Q: What surface of the target, a ferritin from Bacillota, does this two-helix minibinder cover?

Target: MVPPHQMDEVCTLDERLLVLREDLIGELAAINQYQRHAMETMDPRLREIFCRNMNDEKEHVAELMHAIMMLDPVQHRRMMEMMGQMPGMPPLPPLPPGSPGMPGGPGTTPYGLAVEEGKKK

Starting binder: SSEFLEALFESALESFKRSFERTQAAFDEIEASSGSSSSIRSSRRAVIRSFEVRFDDFERRFERVQRLREAE

In silico complex, binder last:
């Protein structure tokens, strides 16, 4: 018996990951399109709007990456290793409840969290 | 459960609608203050086409989420 079934330890085959990754691809493509619009316009008001739209999408990218890492332990471990090895940036301990996650931070704002909307049943 | 996938989709769709409205309002304001030149109208059409392509992508994303929900 060959132990190819270490897939449970190194390969996560959850269909939800396919959906999340396709959604992530779409969000990254949108960021690129907003950036192209911002670079093409000569009007500073349009540029500001495109940059704002682009930055709002980065929040969605973060939400999708978080969900992917919660479902994929290998992806989670590789991300943590990368963040701990970034030159010029100290390893990131769990964020205190206030840096982006303090009251009013992106991860704790009631306005942007789907928790208030997650009860669709 | 795939309920969180639907919540993520709805959040992204609402943000997309808001981005579209902001972009349209910005174009409306520019045309009101500077006139509706052919250059501005051409830029507006190109930008709106980008939103239409992305809306089609949202439709495909919704179908993927829905198929997972129905398979449960």
């Amino acid at each position: 018996m060959v132990p190819p079934h270490q897939m449970d330890e190194v390969c996560t085959l959850d269909e939800r990951l396919l959906v999340l990754r396709e959604d992530l691809i779409g969000e990254l493509a949108a960021i690129n399109q907003y950036q192209r619009h911002a670079m093409e316009t000569m009007d500073p008001r349009l540029r500001e709007i495109f940059c704002r739209n682009m930055n709002d999408e980065k929040e969605h990218v973060a939400e999708l990456m978080h969900a992917i890492m919660m479902l994929d332990p290998v992806q989670h471990r590789r991300m943590m290793e990368m963040m701990g090895q970034m030159p010029g940036m100290p390893p990131l301990p769990p964020l205190p409840p206030g840096s982006p996650g303090m009251p009013g931070g992106p991860g704790t704002t009631p306005y942007g969290l789907a928790v208030e909307e997650g009860k669709k049943k | 459960s795939s309920e969180f996938l639907e919540a993520l989709f709805e959040s992204a769709l609402e943000s997309f609608k808001r981005s579209f409205e902001r972009t349209q309002a910005a174009f409306d304001e520019i045309e009101a203050s500077s006139g509706s030149s052919s250059s501005i109208r051409s830029s507006r059409r190109a930008v709106i086409r980008s939103f239409e392509v992305r809306f089609d992508d949202f439709e495909r994303r919704f179908e993927r989420v829905q198929r997972l929900r129905e398979a449960e």

A: It covers a mostly helical face. Hydrophobic patches around target Val19 and Leu20, and around Leu46, Ile49 and Phe50, flank an acidic middle that includes Asp23, Glu27, Asp56 and Glu57. All structures and effects on binding here come from calculation rather than experiment.

Q: How does a mutant with S19Y and I30T, both in the binder's first helix, fare?

A: It is predicted to bind worse than the start. Tyr19 lies against target Tyr34, Asn53 and Asp56, but lacks serine's hydrogen bond to Asn53. Thr30 only grazes target Asp43 and Leu46, where isoleucine rested, so a polar side chain may suit that spot poorly.

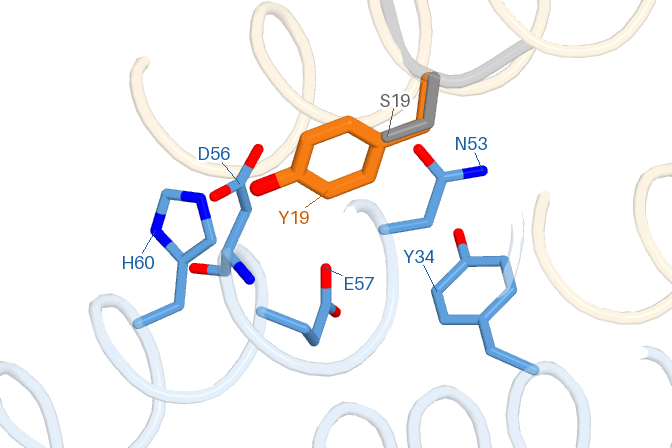
S19Y near target Tyr34, Asn53 and Asp56, with the old side chain gray, the new one orange and target residues blue. Only one of the repeated predictions is pictured each time, with dashes for its possible hydrogen bonds; a bond that most other predictions lack is treated as absent in the text.

Q: What about I30V with S50E, one in each helix?

A: This mutant outperforms the start in silico and becomes the best design so far. Val30 keeps isoleucine's contacts with target Asp43 and Leu46. Glu50 gives up serine's hydrogen bond to target Gln33, but keeps the one to His37 and now lies along both residues. Binder Ala26 and Phe27 also gain contact with target Ile49 and Phe50, respectively. Closer packing may explain the gain, though neither mutation can be credited alone.

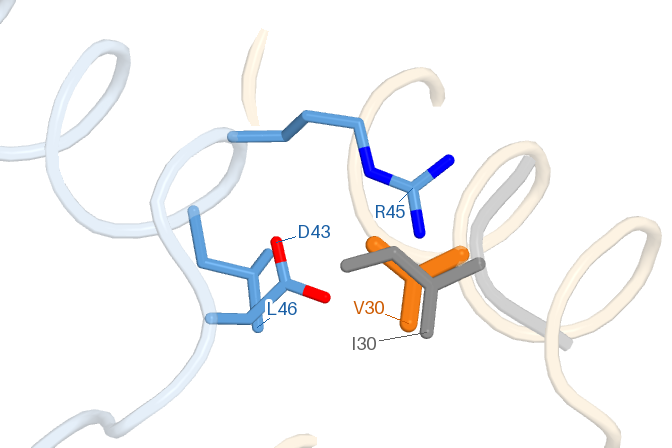
I30V beside target Asp43, Arg45 and Leu46.

Q: Building on that, what do A26W, E29D, S34N and F58T do?

A: They bring a large predicted loss, and the binder can no longer be placed reliably. Ala26 sat against target Ile49, where tryptophan may be too bulky. Binder Ser34 hydrogen-bonded to target Arg45, while Glu29 and Phe58 made little or no contact. Without a dependable structure, the cause stays uncertain.

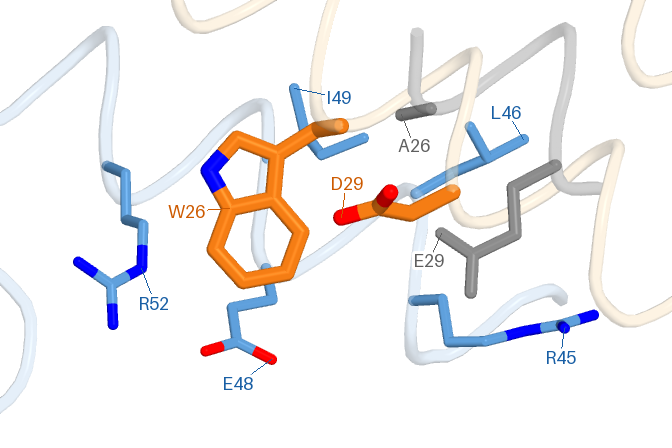
A26W and E29D near target Arg45, Leu46 and Ile49.

Q: And F27I with R61N?

A: The calculation disfavors the pair. Binder Phe27 covered target Leu46 and Phe50, whereas isoleucine hardly reaches Leu46. In the second helix, the short, neutral Asn61 loses arginine's salt bridge and packing with target Asp23. Both replacements seem to give up contact with little in return.

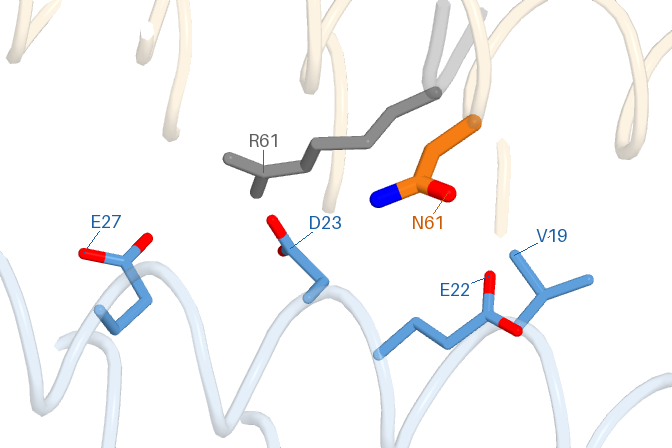
R61N near target Val19, Glu22 and Asp23.

Q: How about R22Q, A26V, F27L and R61Y together?

A: This mutant underperforms in silico. Gln22, in the first helix, loses arginine's salt bridge to target Asp56 and hydrogen bond to Asn53, and Leu27 misses target Phe50. Val26 adds contact with target Arg45 and Leu46. Tyr61 trades the Asp23 salt bridge for wider packing and a hydrogen bond to the backbone of target Glu22. Those additions apparently fail to offset the losses.

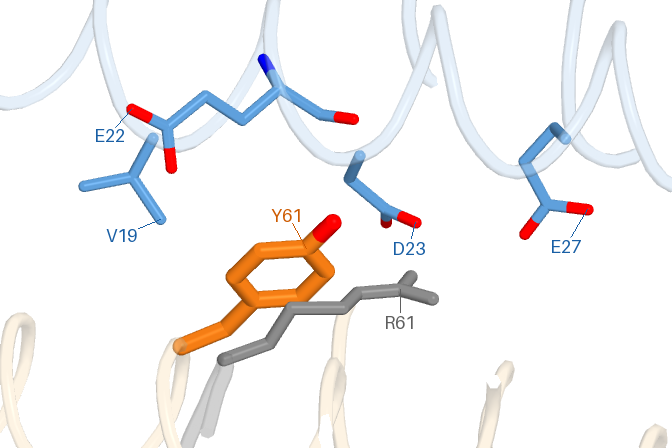
R61Y near target Val19, Glu22 and Asp23.

Q: What happens with S2T, in the N-terminal loop, and F16L, in the first helix?

A: The result is a predicted gain, making this the best design so far. Neither position touches the target consistently, before or after. Binder Arg54 recovers a salt bridge to target Glu27 that the starting design had, but the mutated residues' own contacts don't explain the improvement.

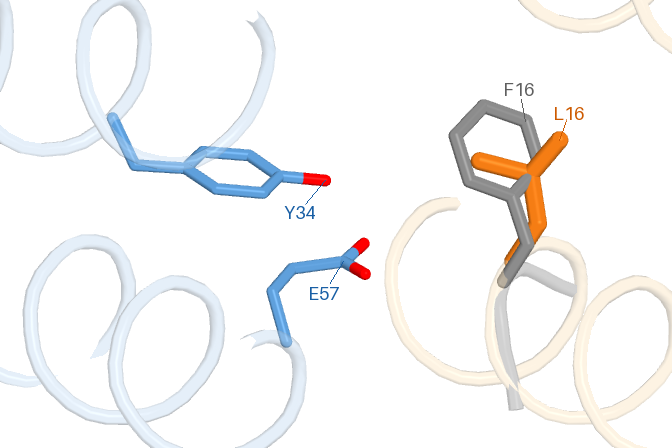
F16L with target Tyr34 and Glu57.

Q: What if R22F and E50D are added?

A: The mutant is predicted to bind worse. Phe22 rests against target Arg52, relieving the closeness of like charges, but forfeits arginine's contacts with Ile49, Asn53 and Asp56. Asp50, a carbon shorter than glutamate, still hydrogen-bonds to target His37 but no longer lies along it. The right charge may be insufficient without the reach.

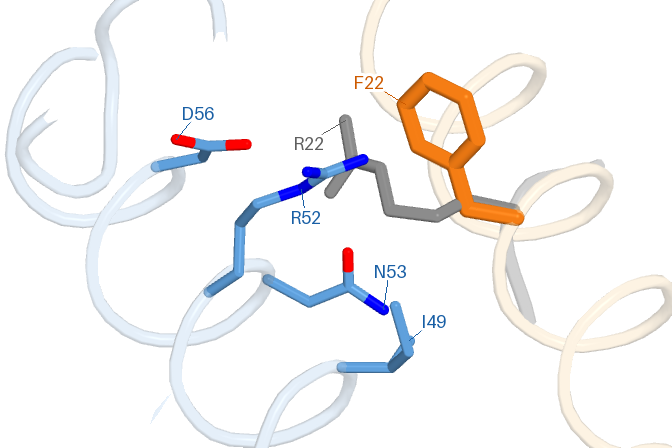
R22F among target Ile49, Arg52, Asn53 and Asp56.

Q: How do F9L, S19A, S33D and R61L turn out?

A: They are favored by the calculation and carry forward into the best design so far. Asp33, in the first helix, turns serine's hydrogen bond with target Arg45 into a salt bridge. Leu9 meets target Asp23, where phenylalanine made no lasting contact. Leu61 surrenders arginine's salt bridges to target Asp23 and Glu27 but lies against Val19 and Asp23, and Ala19 drops the hydrogen bond to target Asn53. The new charge pair and packing plausibly outweigh the lost polar contacts.

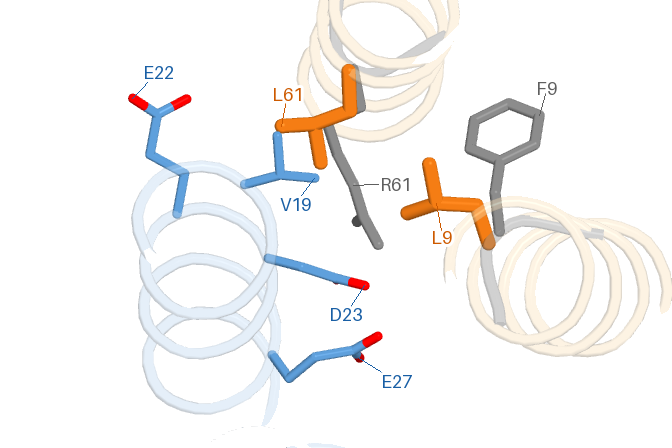
R61L and F9L near target Val19, Asp23 and Glu27.

Q: What comes of A26L with E50K?

A: This pair underperforms by a wide margin in silico. Leu26 touches target Arg45 and Leu46 as well as Ile49, so extra contact alone is no guarantee. Lys50 reverses glutamate's charge and loses target His37, keeping only Gln33. Crowding at binder position 26, the loss of His37, or both could be responsible.

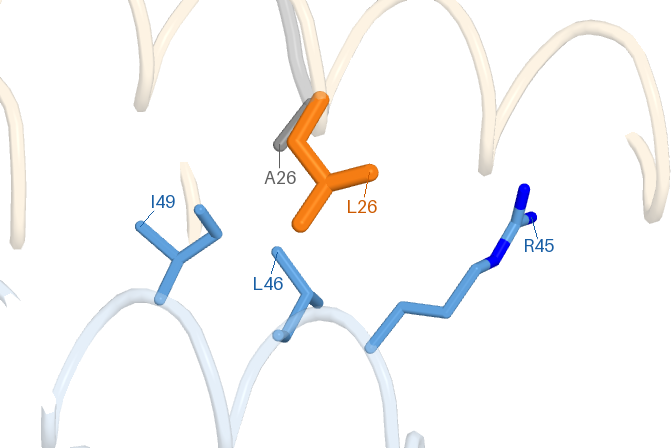
A26L beside target Arg45, Leu46 and Ile49, with the old binder laid onto the new pose.

Q: And L5I with F58R?

A: Predicted binding is about the same, so neither mutation is kept. Ile5 preserves leucine's contacts with target Arg16 and Leu20. Arg58 forms salt bridges to target Asp23 and Glu27, which phenylalanine only brushed, but binder Leu9 leaves Asp23 and Leu61 leaves target Val19. These changes may cancel, and exposed salt bridges often add little because water competes for the charges.

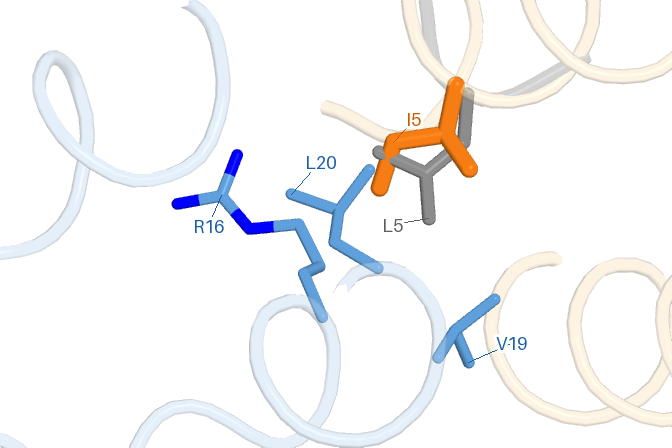
L5I beside target Arg16, Val19 and Leu20.

Q: What does F27L do alongside F58G?

A: The mutant shows a predicted loss. Leu27 again keeps target Leu46 but misses Phe50, suggesting that the aromatic ring spans this patch better. Gly58 removes only faint contacts, though glycine tends to destabilize helices and could contribute that way.

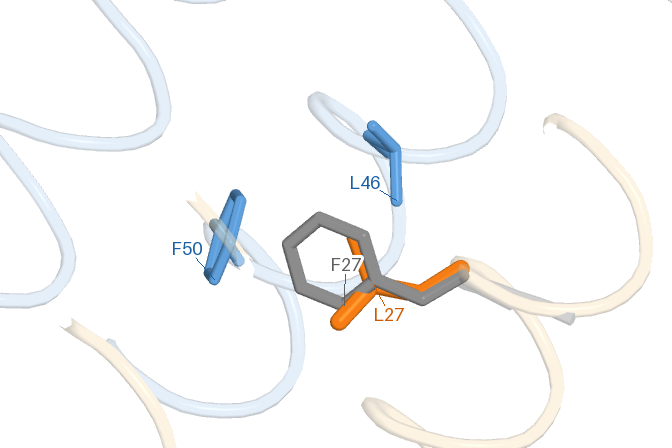
F27L beside target Leu46 and Phe50.

Q: How does the mutant with A12Q, I40L, F58H and L61K compare?

A: It comes out roughly level in silico and is not adopted. Gln12 stays against target His60 and adds a hydrogen bond to Asp23, while Lys61 swaps contact with target Val19 for a salt bridge to Asp23. Leu40 remains marginal and His58 makes no stable contact. Packing is lost elsewhere, including binder Ser15 against His60, which may offset the polar gains.

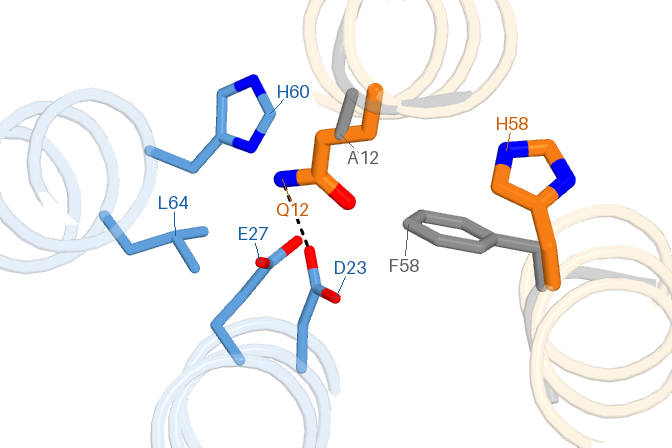
A12Q and F58H near target Asp23, Glu27 and His60.

Q: What about S1H, F4E, E29R and E50K?

A: The calculation strongly disfavors them. His1 loses the backbone hydrogen bond to target Arg16, and Glu4 abandons phenylalanine's contacts with Arg16 and Leu71, probably loosening that end of the interface. Lys50 again loses target His37. Arg29 hardly touches target Arg45, much like the glutamate before it.

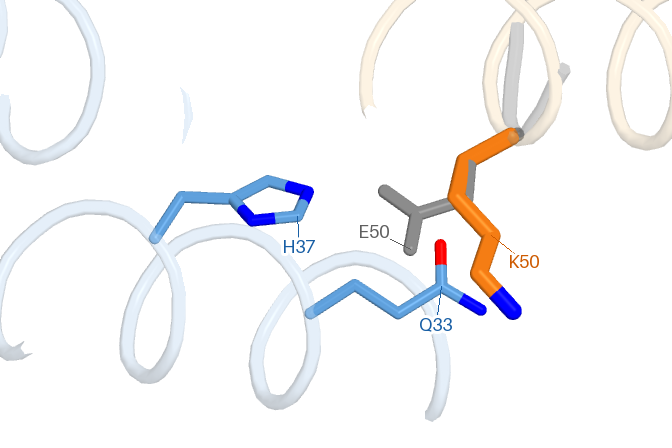
E50K beside target Gln33 and His37.

Q: And F51R with R64M, both in the second helix?

A: The prediction is essentially unchanged, and the best design so far stands. Arg51 loses phenylalanine's contact with target Tyr34. Met64 stays against target Val19 but cannot keep arginine's salt bridge to Glu22. Either these contacts matter little, or new packing elsewhere, such as binder Phe4 against target Leu20, compensates.

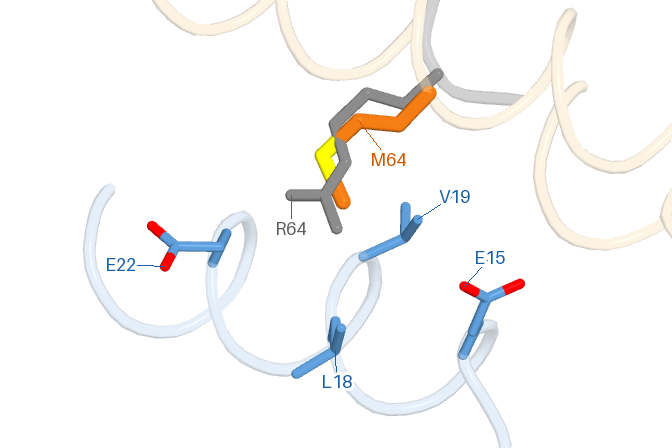
R64M near target Val19 and Glu22.

Q: How do S11Q and E50Y fare?

A: Together they are predicted to bind worse. Gln11, like serine, only skims target His60. Tyr50 keeps contact with target Gln33, meets Ala30 and hydrogen-bonds to its backbone, but leaves His37. That departure seems the likelier cause.

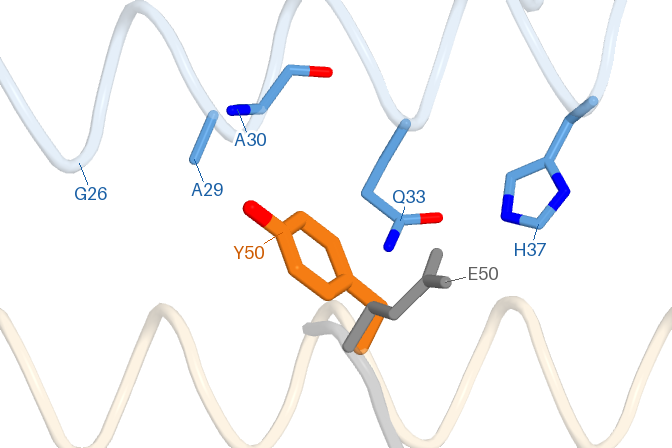
E50Y near target Ala30, Gln33 and His37.

Q: What is the effect of L5K with L9H?

A: A predicted loss follows. Binder Leu5 lay against target Arg16 and Leu20, and Leu9 against Asp23, but neither replacement holds a contact. The binder's hydrogen bond from Ser1 to Arg16 also disappears. Lysine probably suits a hydrophobic spot beside an arginine poorly.

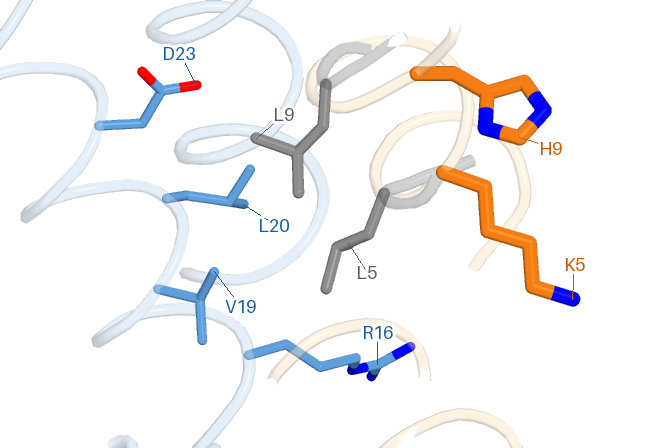
L5K and L9H near target Arg16, Leu20 and Asp23.

Q: And S1D, L8D, R22D and E50H?

A: This mutant is predicted to bind far worse, and its pose shifts. Asp1 keeps the backbone hydrogen bond to target Arg16. Asp8 replaces a loosely engaged leucine with negative charge near target Asp23 and Glu63, which likely repel it. Asp22 pairs with target Arg52 but loses Ile49, Asn53 and Asp56. His50 contacts target Ala30, Gln33 and Tyr34, yet loses His37.

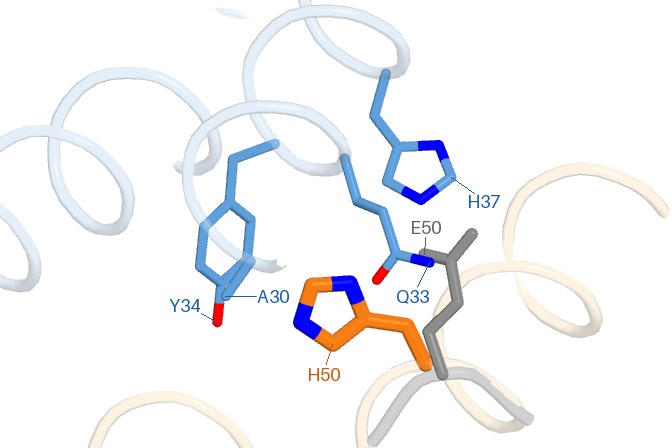
E50H among target Ala30, Gln33, Tyr34 and His37.

Q: Which design is best overall?

A: The one combining S2T, F9L, F16L, S19A, I30V, S33D, S50E and R61L. It is predicted to bind far better than the start, with a confidently modelled interface.

Final binder: STEFLEALLESALESLKRAFERTQAAFDEVEADSGSSSSIRSSRRAVIREFEVRFDDFERLFERVQRLREAE

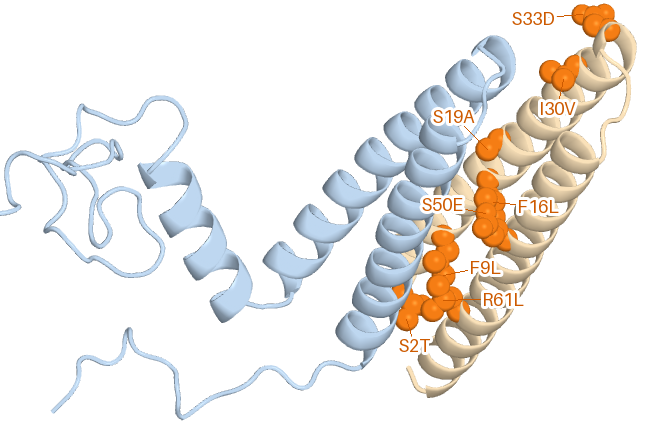
The final complex, with the target pale blue, the binder pale orange and side chains that differ from the start as orange spheres.

Q: What does this target want from a binder?

A: The predictions favor hydrophobic cover at both ends. Binder Phe4 and Leu5 meet the region of target Arg16, Leu20 and Leu71, with binder Leu9 and Leu61 nearby at target Asp23. At the other end, binder Ala26, Phe27 and Val30 supply a small residue, an aromatic ring and an aliphatic side chain against target Ile49, Phe50 and Leu46.

They also favor well-placed charges: binder Arg22 reaching target Asn53 and Asp56, Asp33 paired with target Arg45, and Glu50 lying along target His37. Binder Arg54 bridges target Glu27 and Glu57, though it is never mutated.

The calculation disfavors mutants that enlarge binder position 26, replace Arg22, Phe27 or Glu50, or put charges at positions 4, 5 or 8. Extra salt bridges to target Asp23 bring no net predicted gain. Because every mutant combines mutations, these preferences for individual positions remain inferences.